# Side-chain changes in a minibinder against a DUF3168 protein

The target is a DUF3168 domain-containing protein from Blastococcus.

Target sequence: MISSALLQYLDSIGIVVYGRTGNDAFLEDLPDQPVAAVAAFTRPGGADTDGGHGYDEPAVQFLVRGNKANPATPGRARAGYTRAVAIRDALHGLSGVTIAEGTDDEVYVVQCLATQSEPTNIGDDPDDRPRWSVPFRLEVYRPTALRP

Starting binder: SKEAVYAKSLDGMNRNAEFLLKLAAKRGEEKGAEEEARRLREEIRRDMAEAMERFEELANDPDASEADLENFRQHEFRAVVKKNMKKALRIGQ

The predicted pose of the binder on its target:
Amino acid sequence: MISSALLQYLDSIGIVVYGRTGNDAFLEDLPDQPVAAVAAFTRPGGADTDGGHGYDEPAVQFLVRGNKANPATPGRARAGYTRAVAIRDALHGLSGVTIAEGTDDEVYVVQCLATQSEPTNIGDDPDDRPRWSVPFRLEVYRPTALRP
Amino acid sequence: SKEAVYAKSLDGMNRNAEFLLKLAAKRGEEKGAEEEARRLREEIRRDMAEAMERFEELANDPDASEADLENFRQHEFRAVVKKNMKKALRIGQ
């Protein structure tokens, strides 16, 4: 699963905590807790797979929720935005690497591109927690029976 | 910066070239099509050298921006990788 592989990568570089104690990153779901959280969603993406197996062009959307708007430092950084930018910057231009190596989600990334120049505010939730969208398009290779 | 984008792009292009060469060799061995794989690897080396030469020309163009380098990687280089990946996956067919 490409969204899980990307979360594993972000965990490995310290941007999220995924699949271990203190996790704040979630696959295909943005739960109510913890307050500051990240979710990765697989989106429909039209990959042209010509006669080959395991070459895909998936799309992934990250939702990043921040803590409540910070009244102590108004006009500084919007909650969650800095982390959404870090995710965008870490993944945009990722190329020629294998991620989630040694797991069931292992995948070779030809290219990962952010489809927007910066995170998009999609509004606060009822508890005044801002939410940011960070969409990506990827080209990946995940061989079937031929992967070592 | 333009220099940072250049260095990162070149690293990714080199890693993709190495991956394609290994994939073609592995597919040729697994499918008993080593001559077809050898010919494809020669094509991959040629295509990558040509793409990297065009990238270098763009990087040395004083009118070319950081965005122009990213655009080359996102579209022109991507097309070269996609073409050769599809050929590698069709080895022995």

Every structure and binding outcome described here is computed rather than measured.

## 1. R15T, K26I, E30L and V81I

Engineered into the starting design, the first incumbent, these changes greatly loosen predicted binding. Binder R15, in helix 1, hydrogen-bonds to the backbone of target S95 and G96; the shorter threonine only rests against G96 and Y108. In helix 3, I81 still meets target V110, but binder Q74 loses its backbone hydrogen bond to target Q111. Positions 26 and 30 make little or no contact. The lost bonds plausibly matter, and the variant is dropped.

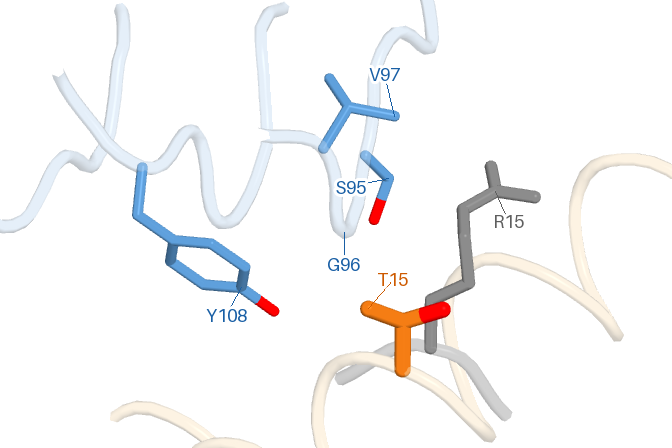
R15T beside target S95, G96, V97 and Y108, with the old side chain gray, the new one orange and target residues blue. These views use one predicted model apiece and draw its polar contacts as dashes; only those that persist from model to model count as bonds in the text.

## 2. A17V and R73K

Relative to the incumbent, predicted binding deteriorates. In helix 3, binder R73 hydrogen-bonds to target Q111, whereas lysine turns to the backbone of G93. Position 17 stays out of contact. Keeping the charge does not keep the partner, though either change could cause the decline.

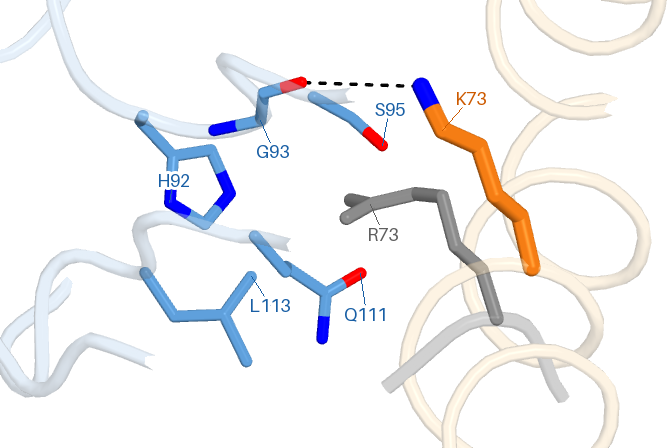
R73K near target G93, S95 and Q111.

## 3. F19R and K26F

This variant is classed as strongly affinity-reducing in the prediction, and no reliable placement on the target emerges. In the incumbent, binder F19 in helix 1 lies against target Y108 and Y141, while K26 is marginal. Putting a charge into that aromatic cluster is the likelier cause.

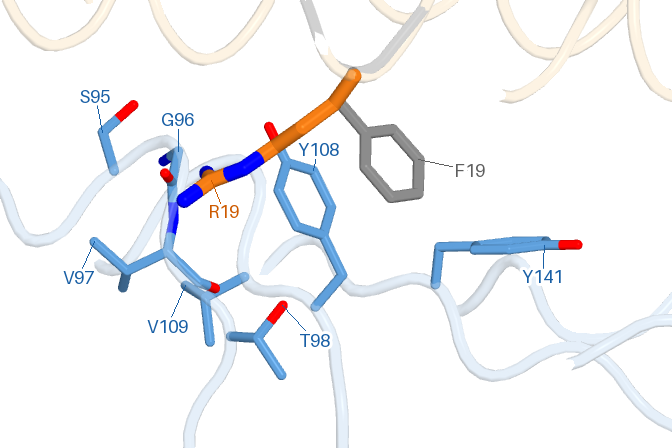
F19R laid onto the earlier design's pose, near target Y108 and Y141.

## 4. L23R and R73E

These changes make predicted binding weaker. At binder position 23, in helix 1, arginine keeps leucine's contact with target Y141 and adds a hydrogen bond to it. Binder E73 bonds to target S95 instead of Q111, and Q74 loses its backbone bond to Q111. New polar contacts evidently need not repay what is displaced.

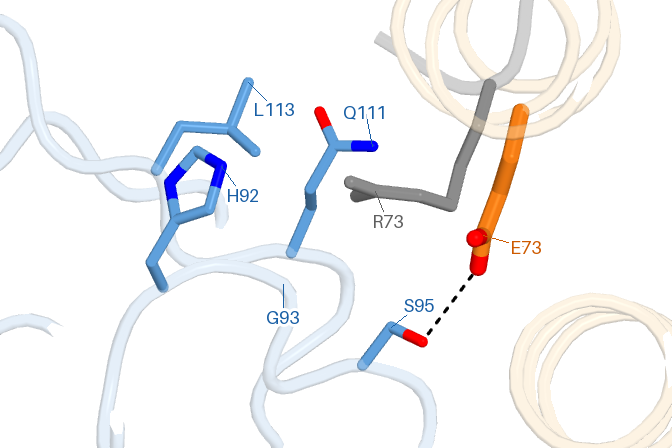
R73E near target S95 and Q111.

## 5. R27M and L89Q

Introduced into the incumbent, this pair loosens modelled binding. Binder M27, in helix 1, gains contact with target L146. Near the end of helix 3, Q89 keeps leucine's contacts with target G52 and Y141 and bonds to the H53 backbone. Against these gains, binder Q74 again loses its backbone bond, which may outweigh them.

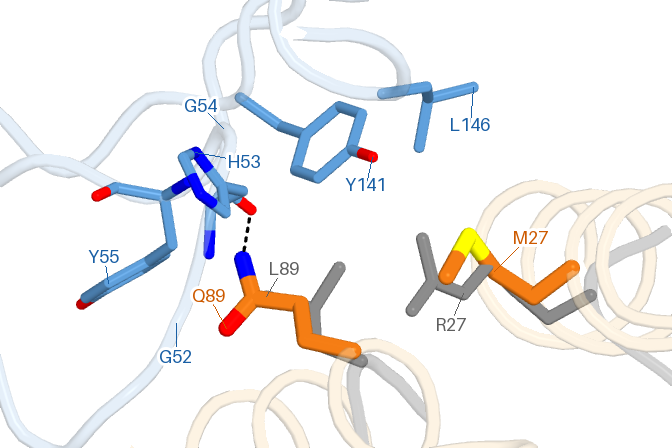
L89Q and R27M with target G52, H53, Y141 and L146.

## 6. F77V and R78H

Predicted binding improves, and this variant becomes the incumbent. Binder R78, in helix 3, forms salt bridges with target E57 and E139. Histidine gives these up, hydrogen-bonding to E139 and resting against Q111. The binder resettles: the backbones of R15 and N16 bond to target Y108 and F19 reaches V110, while K8 and R15 release the backbone of target H92 and S95.

A compact residue at 78 may seat the helices better. Position 77 contacts no target residue, but its smaller side chain could also contribute to the movement.

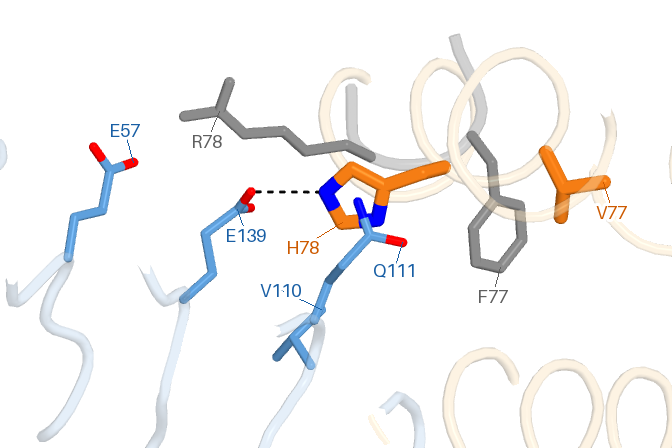
R78H and F77V near target E57, Q111 and E139.

## 7. R27L, R73S, H78L and K86H

The prediction classes this set as affinity-enhancing, and it is carried forward as the incumbent. In helix 3, binder L78 lies against target Q111 and E139, presumably using the nonpolar stems of their side chains. H86 meets the ring of target Y55, where lysine had no lasting partner. Binder K8 regains its bond to the target H92 backbone.

L27 and S73 surrender the arginines' hydrogen bonds, to target H53 and to G93, S95 and Q111 respectively, so those bonds are dispensable here. Closer packing may explain the gain, but no single change can take the credit.

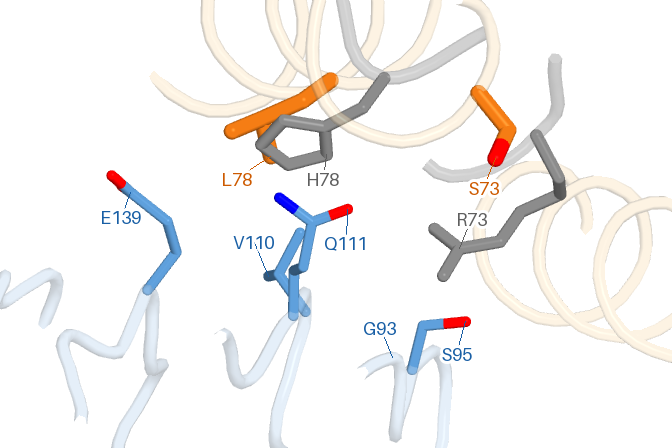
H78L and R73S near target S95, Q111 and E139.

## 8. G12Y, R15M, Q74I and K82E

These changes make predicted binding much weaker. Binder K82, in helix 3, pairs with target D48 and E57; glutamate loses those salt bridges and puts a negative charge beside target E139. M15 lacks arginine's bonds to the target S95 and G96 backbone, and I74 only grazes Q111. Y12 adds contact with target S95 and V97, but the binder moves. Charge repulsion is one plausible cause among several.

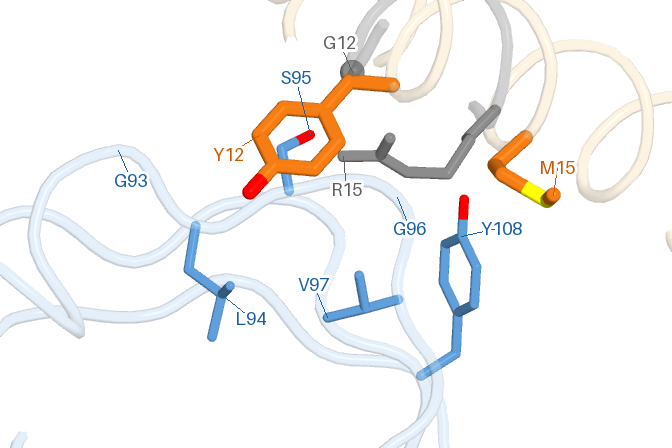
R15M and G12Y beside target S95, G96, V97 and Y108.

## 9. L23F, L78F, K82Q and Q93I

Built into the incumbent, these changes greatly loosen modelled binding. Binder F23 and F78 keep the leucines' partners, and F23 also reaches target H53, yet the binder is displaced. Q82 trades lysine's salt bridges for a hydrogen bond to target E139, and terminal I93 makes no lasting contact. Added bulk and lost charge pairing are both suspects.

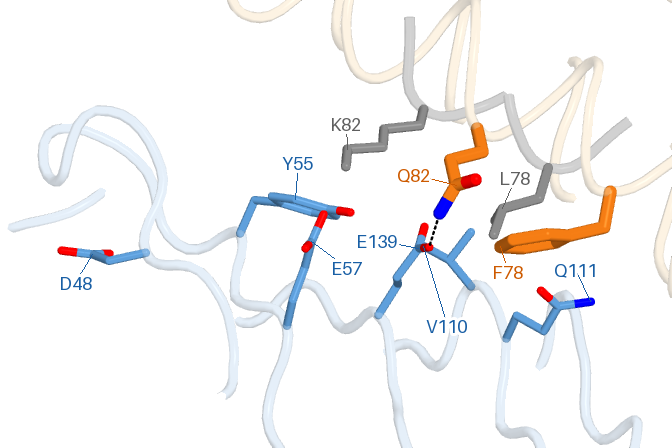
L78F and K82Q among target D48, E57, Q111 and E139.

## 10. G12V, E30G, K31Q and L78R

Predicted binding deteriorates sharply. Binder R78 bonds to target Q111 and forms a salt bridge with E139, but in helix 1, K8 and N16 lose their bonds to the backbone of target H92 and V110. V12 presses against target S95, where glycine's lack of a side chain may have allowed a closer approach. Positions 30 and 31 lose only faint contacts, although glycine could also destabilize the helix.

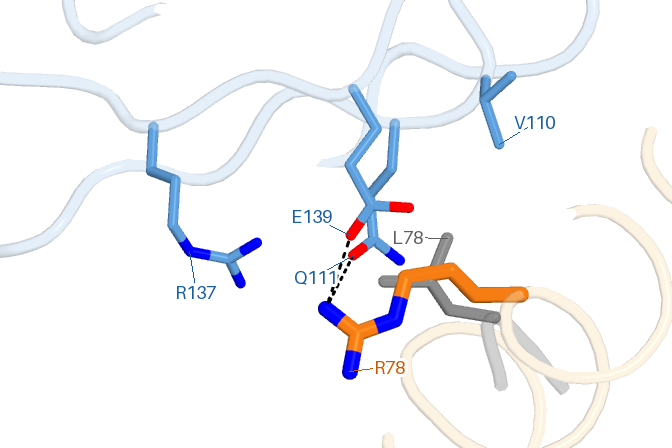
L78R near target Q111, R137 and E139.

## 11. N16Y, Q74M, M85F and H86F

The computed classification is strongly affinity-reducing. Binder N16, in helix 1, hydrogen-bonds to target Y108 and the V110 backbone; tyrosine keeps the V110 bond but not the other. M74 retains target L113 but loses Q111. In helix 3, F85 and F86 both meet target Y55, and F85 adds Y141. The extra aromatic surface apparently cannot replace well-placed amides.

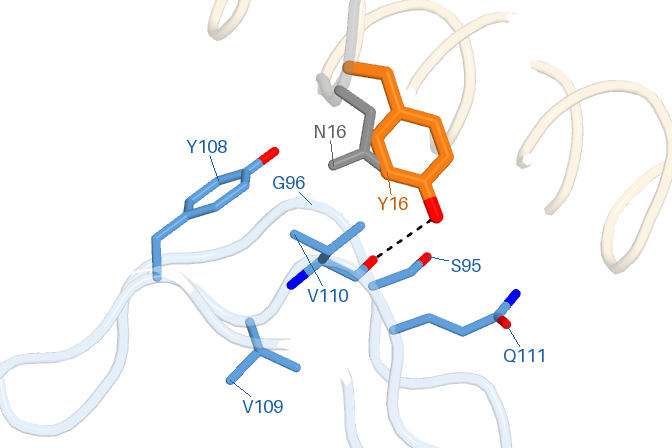
N16Y beside target G96, Y108 and V110.

## 12. N16T, F19I, K31G and S73Y

These changes make predicted binding far weaker, leaving no trustworthy model of the complex. Binder positions 31 and 73 are peripheral in the incumbent, whereas N16 and F19 both engage target Y108. Short, branched replacements may fail to reach it, but there are no dependable contacts to confirm this.

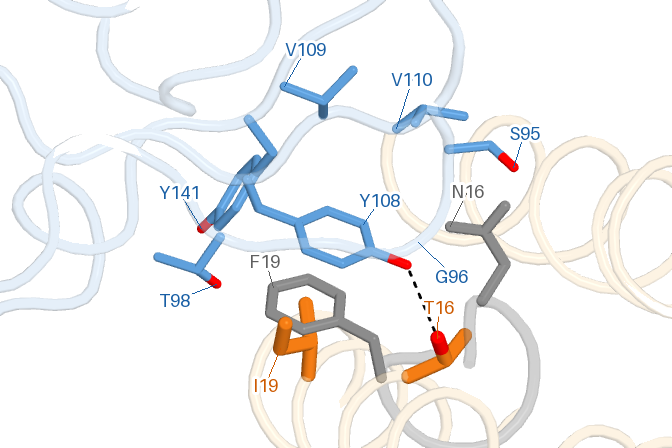
N16T and F19I near target Y108, V110 and Y141.

## 13. N14Q and N84M

Engineered into the incumbent, this pair roughly preserves predicted binding. Neither binder position, in helices 1 and 3, engages the target before or after, which probably explains the tolerance. The incumbent stays.

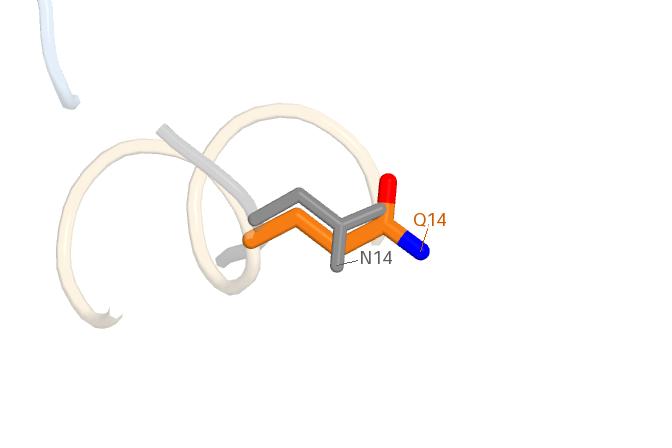
N14Q, with no target residue close enough to be drawn.

## 14. K26L and Q74N

Relative to the incumbent, modelled binding falls steeply. Binder L26 loses lysine's contact with target L146. N74, one methylene shorter than glutamine, still meets target L113 and bonds to Q111, but its backbone bond and its packing against Q111 disappear. Binder L89 also leaves target Y141. Side-chain reach may matter at either changed position.

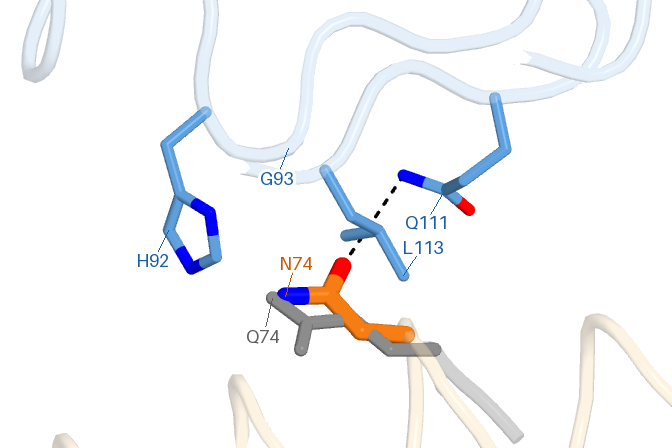
Q74N beside target Q111 and L113.

## 15. L27V and E56K

This pair is classed as about affinity-neutral in the prediction and is not kept. Neither binder position holds on to the target, so even a charge reversal in helix 2 appears to cost little.

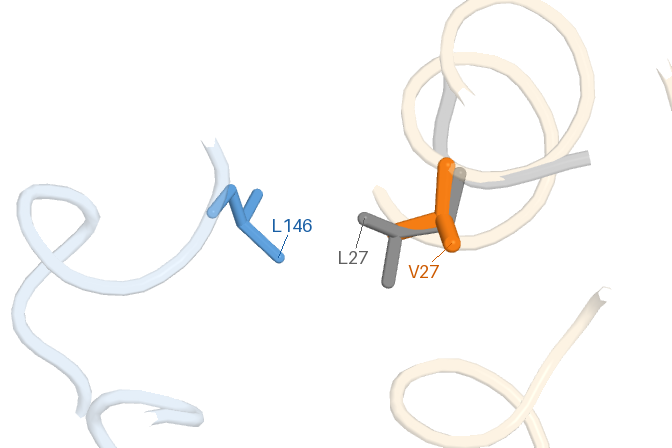
L27V near target L146.

## 16. N16F, F19M, S73F and L89F

These changes make predicted binding much weaker, and the binder cannot be placed reliably. F16 cannot form asparagine's side-chain hydrogen bonds, M19 removes a ring from between the target's tyrosines, and F89 enlarges a leucine already fitted against target H53, Y55 and Y141. Any of these, or the added bulk at 73, could contribute.

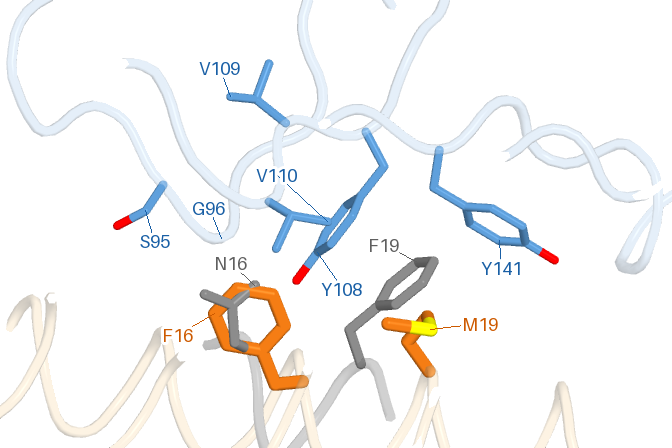
N16F and F19M near target Y108, V110 and Y141.

## 17. F19H, Q74R, L78R and V81L

Placed in the incumbent, these changes greatly loosen predicted binding. Binder H19 keeps both tyrosine contacts, though with a more polar ring, and L81 meets target V110 more fully. R74 loses target Q111. R78 forms salt bridges with target E57 and E139 but also approaches positively charged R137, which may offset the attraction.

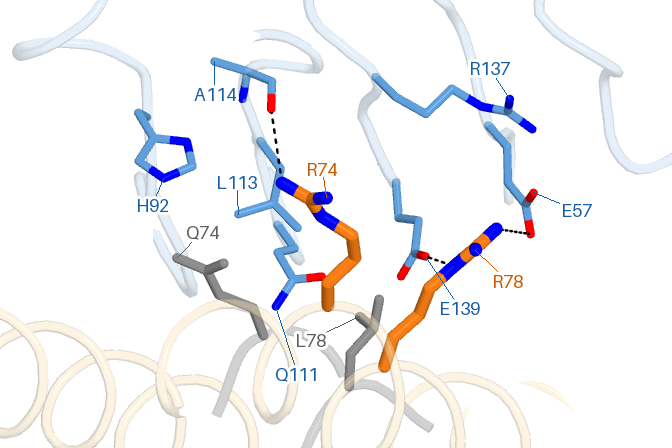
Q74R and L78R among target E57, Q111, R137 and E139.

## What this target wants from a binder

The best design overall is variant 7, which carries R27L, R73S, F77V, R78L and K86H and is predicted to bind far better than the start, with a confidently modelled interface.

Final binder: SKEAVYAKSLDGMNRNAEFLLKLAAKLGEEKGAEEEARRLREEIRRDMAEAMERFEELANDPDASEADLENFSQHEVLAVVKKNMHKALRIGQ

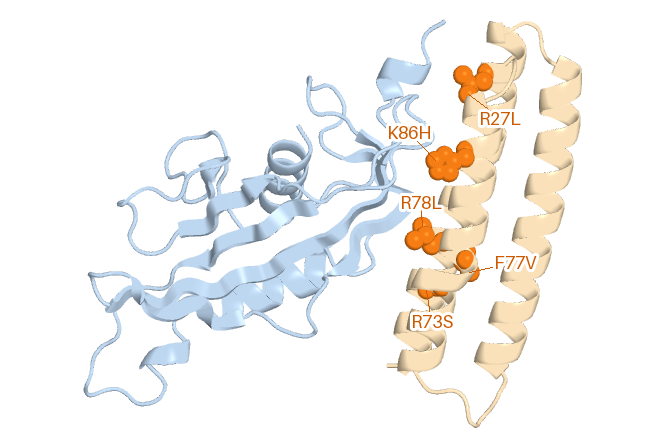
The final complex, target pale blue and binder pale orange, with side chains that differ from the start as orange spheres.

Because every variant combines changes, the preferences at individual positions are inferences. In binder helix 1, the predictions favor polar side chains that reach the target backbone: K8 to H92, R15 to S95 and G96, and N16 to V110, with glycine leaving room at 12. Further along, they favor hydrophobic F19 against target Y108 and Y141, and L23 against Y141, with long K26 reaching L146.

In binder helix 3, they favor Q74 against target Q111 and L113; every variant seen to lose its backbone bond fares worse. They also favor a medium-sized nonpolar residue at 78, a positive charge at 82 facing target D48 and E57, and M85, H86 and L89 around target Y55.

The predictions argue against replacing N16, F19 or Q74, neutralizing or reversing K82, and adding bulk at 12 or 78. Extra hydrogen bonds, salt bridges and rings bring no predicted benefit in variants that disturb this existing fit.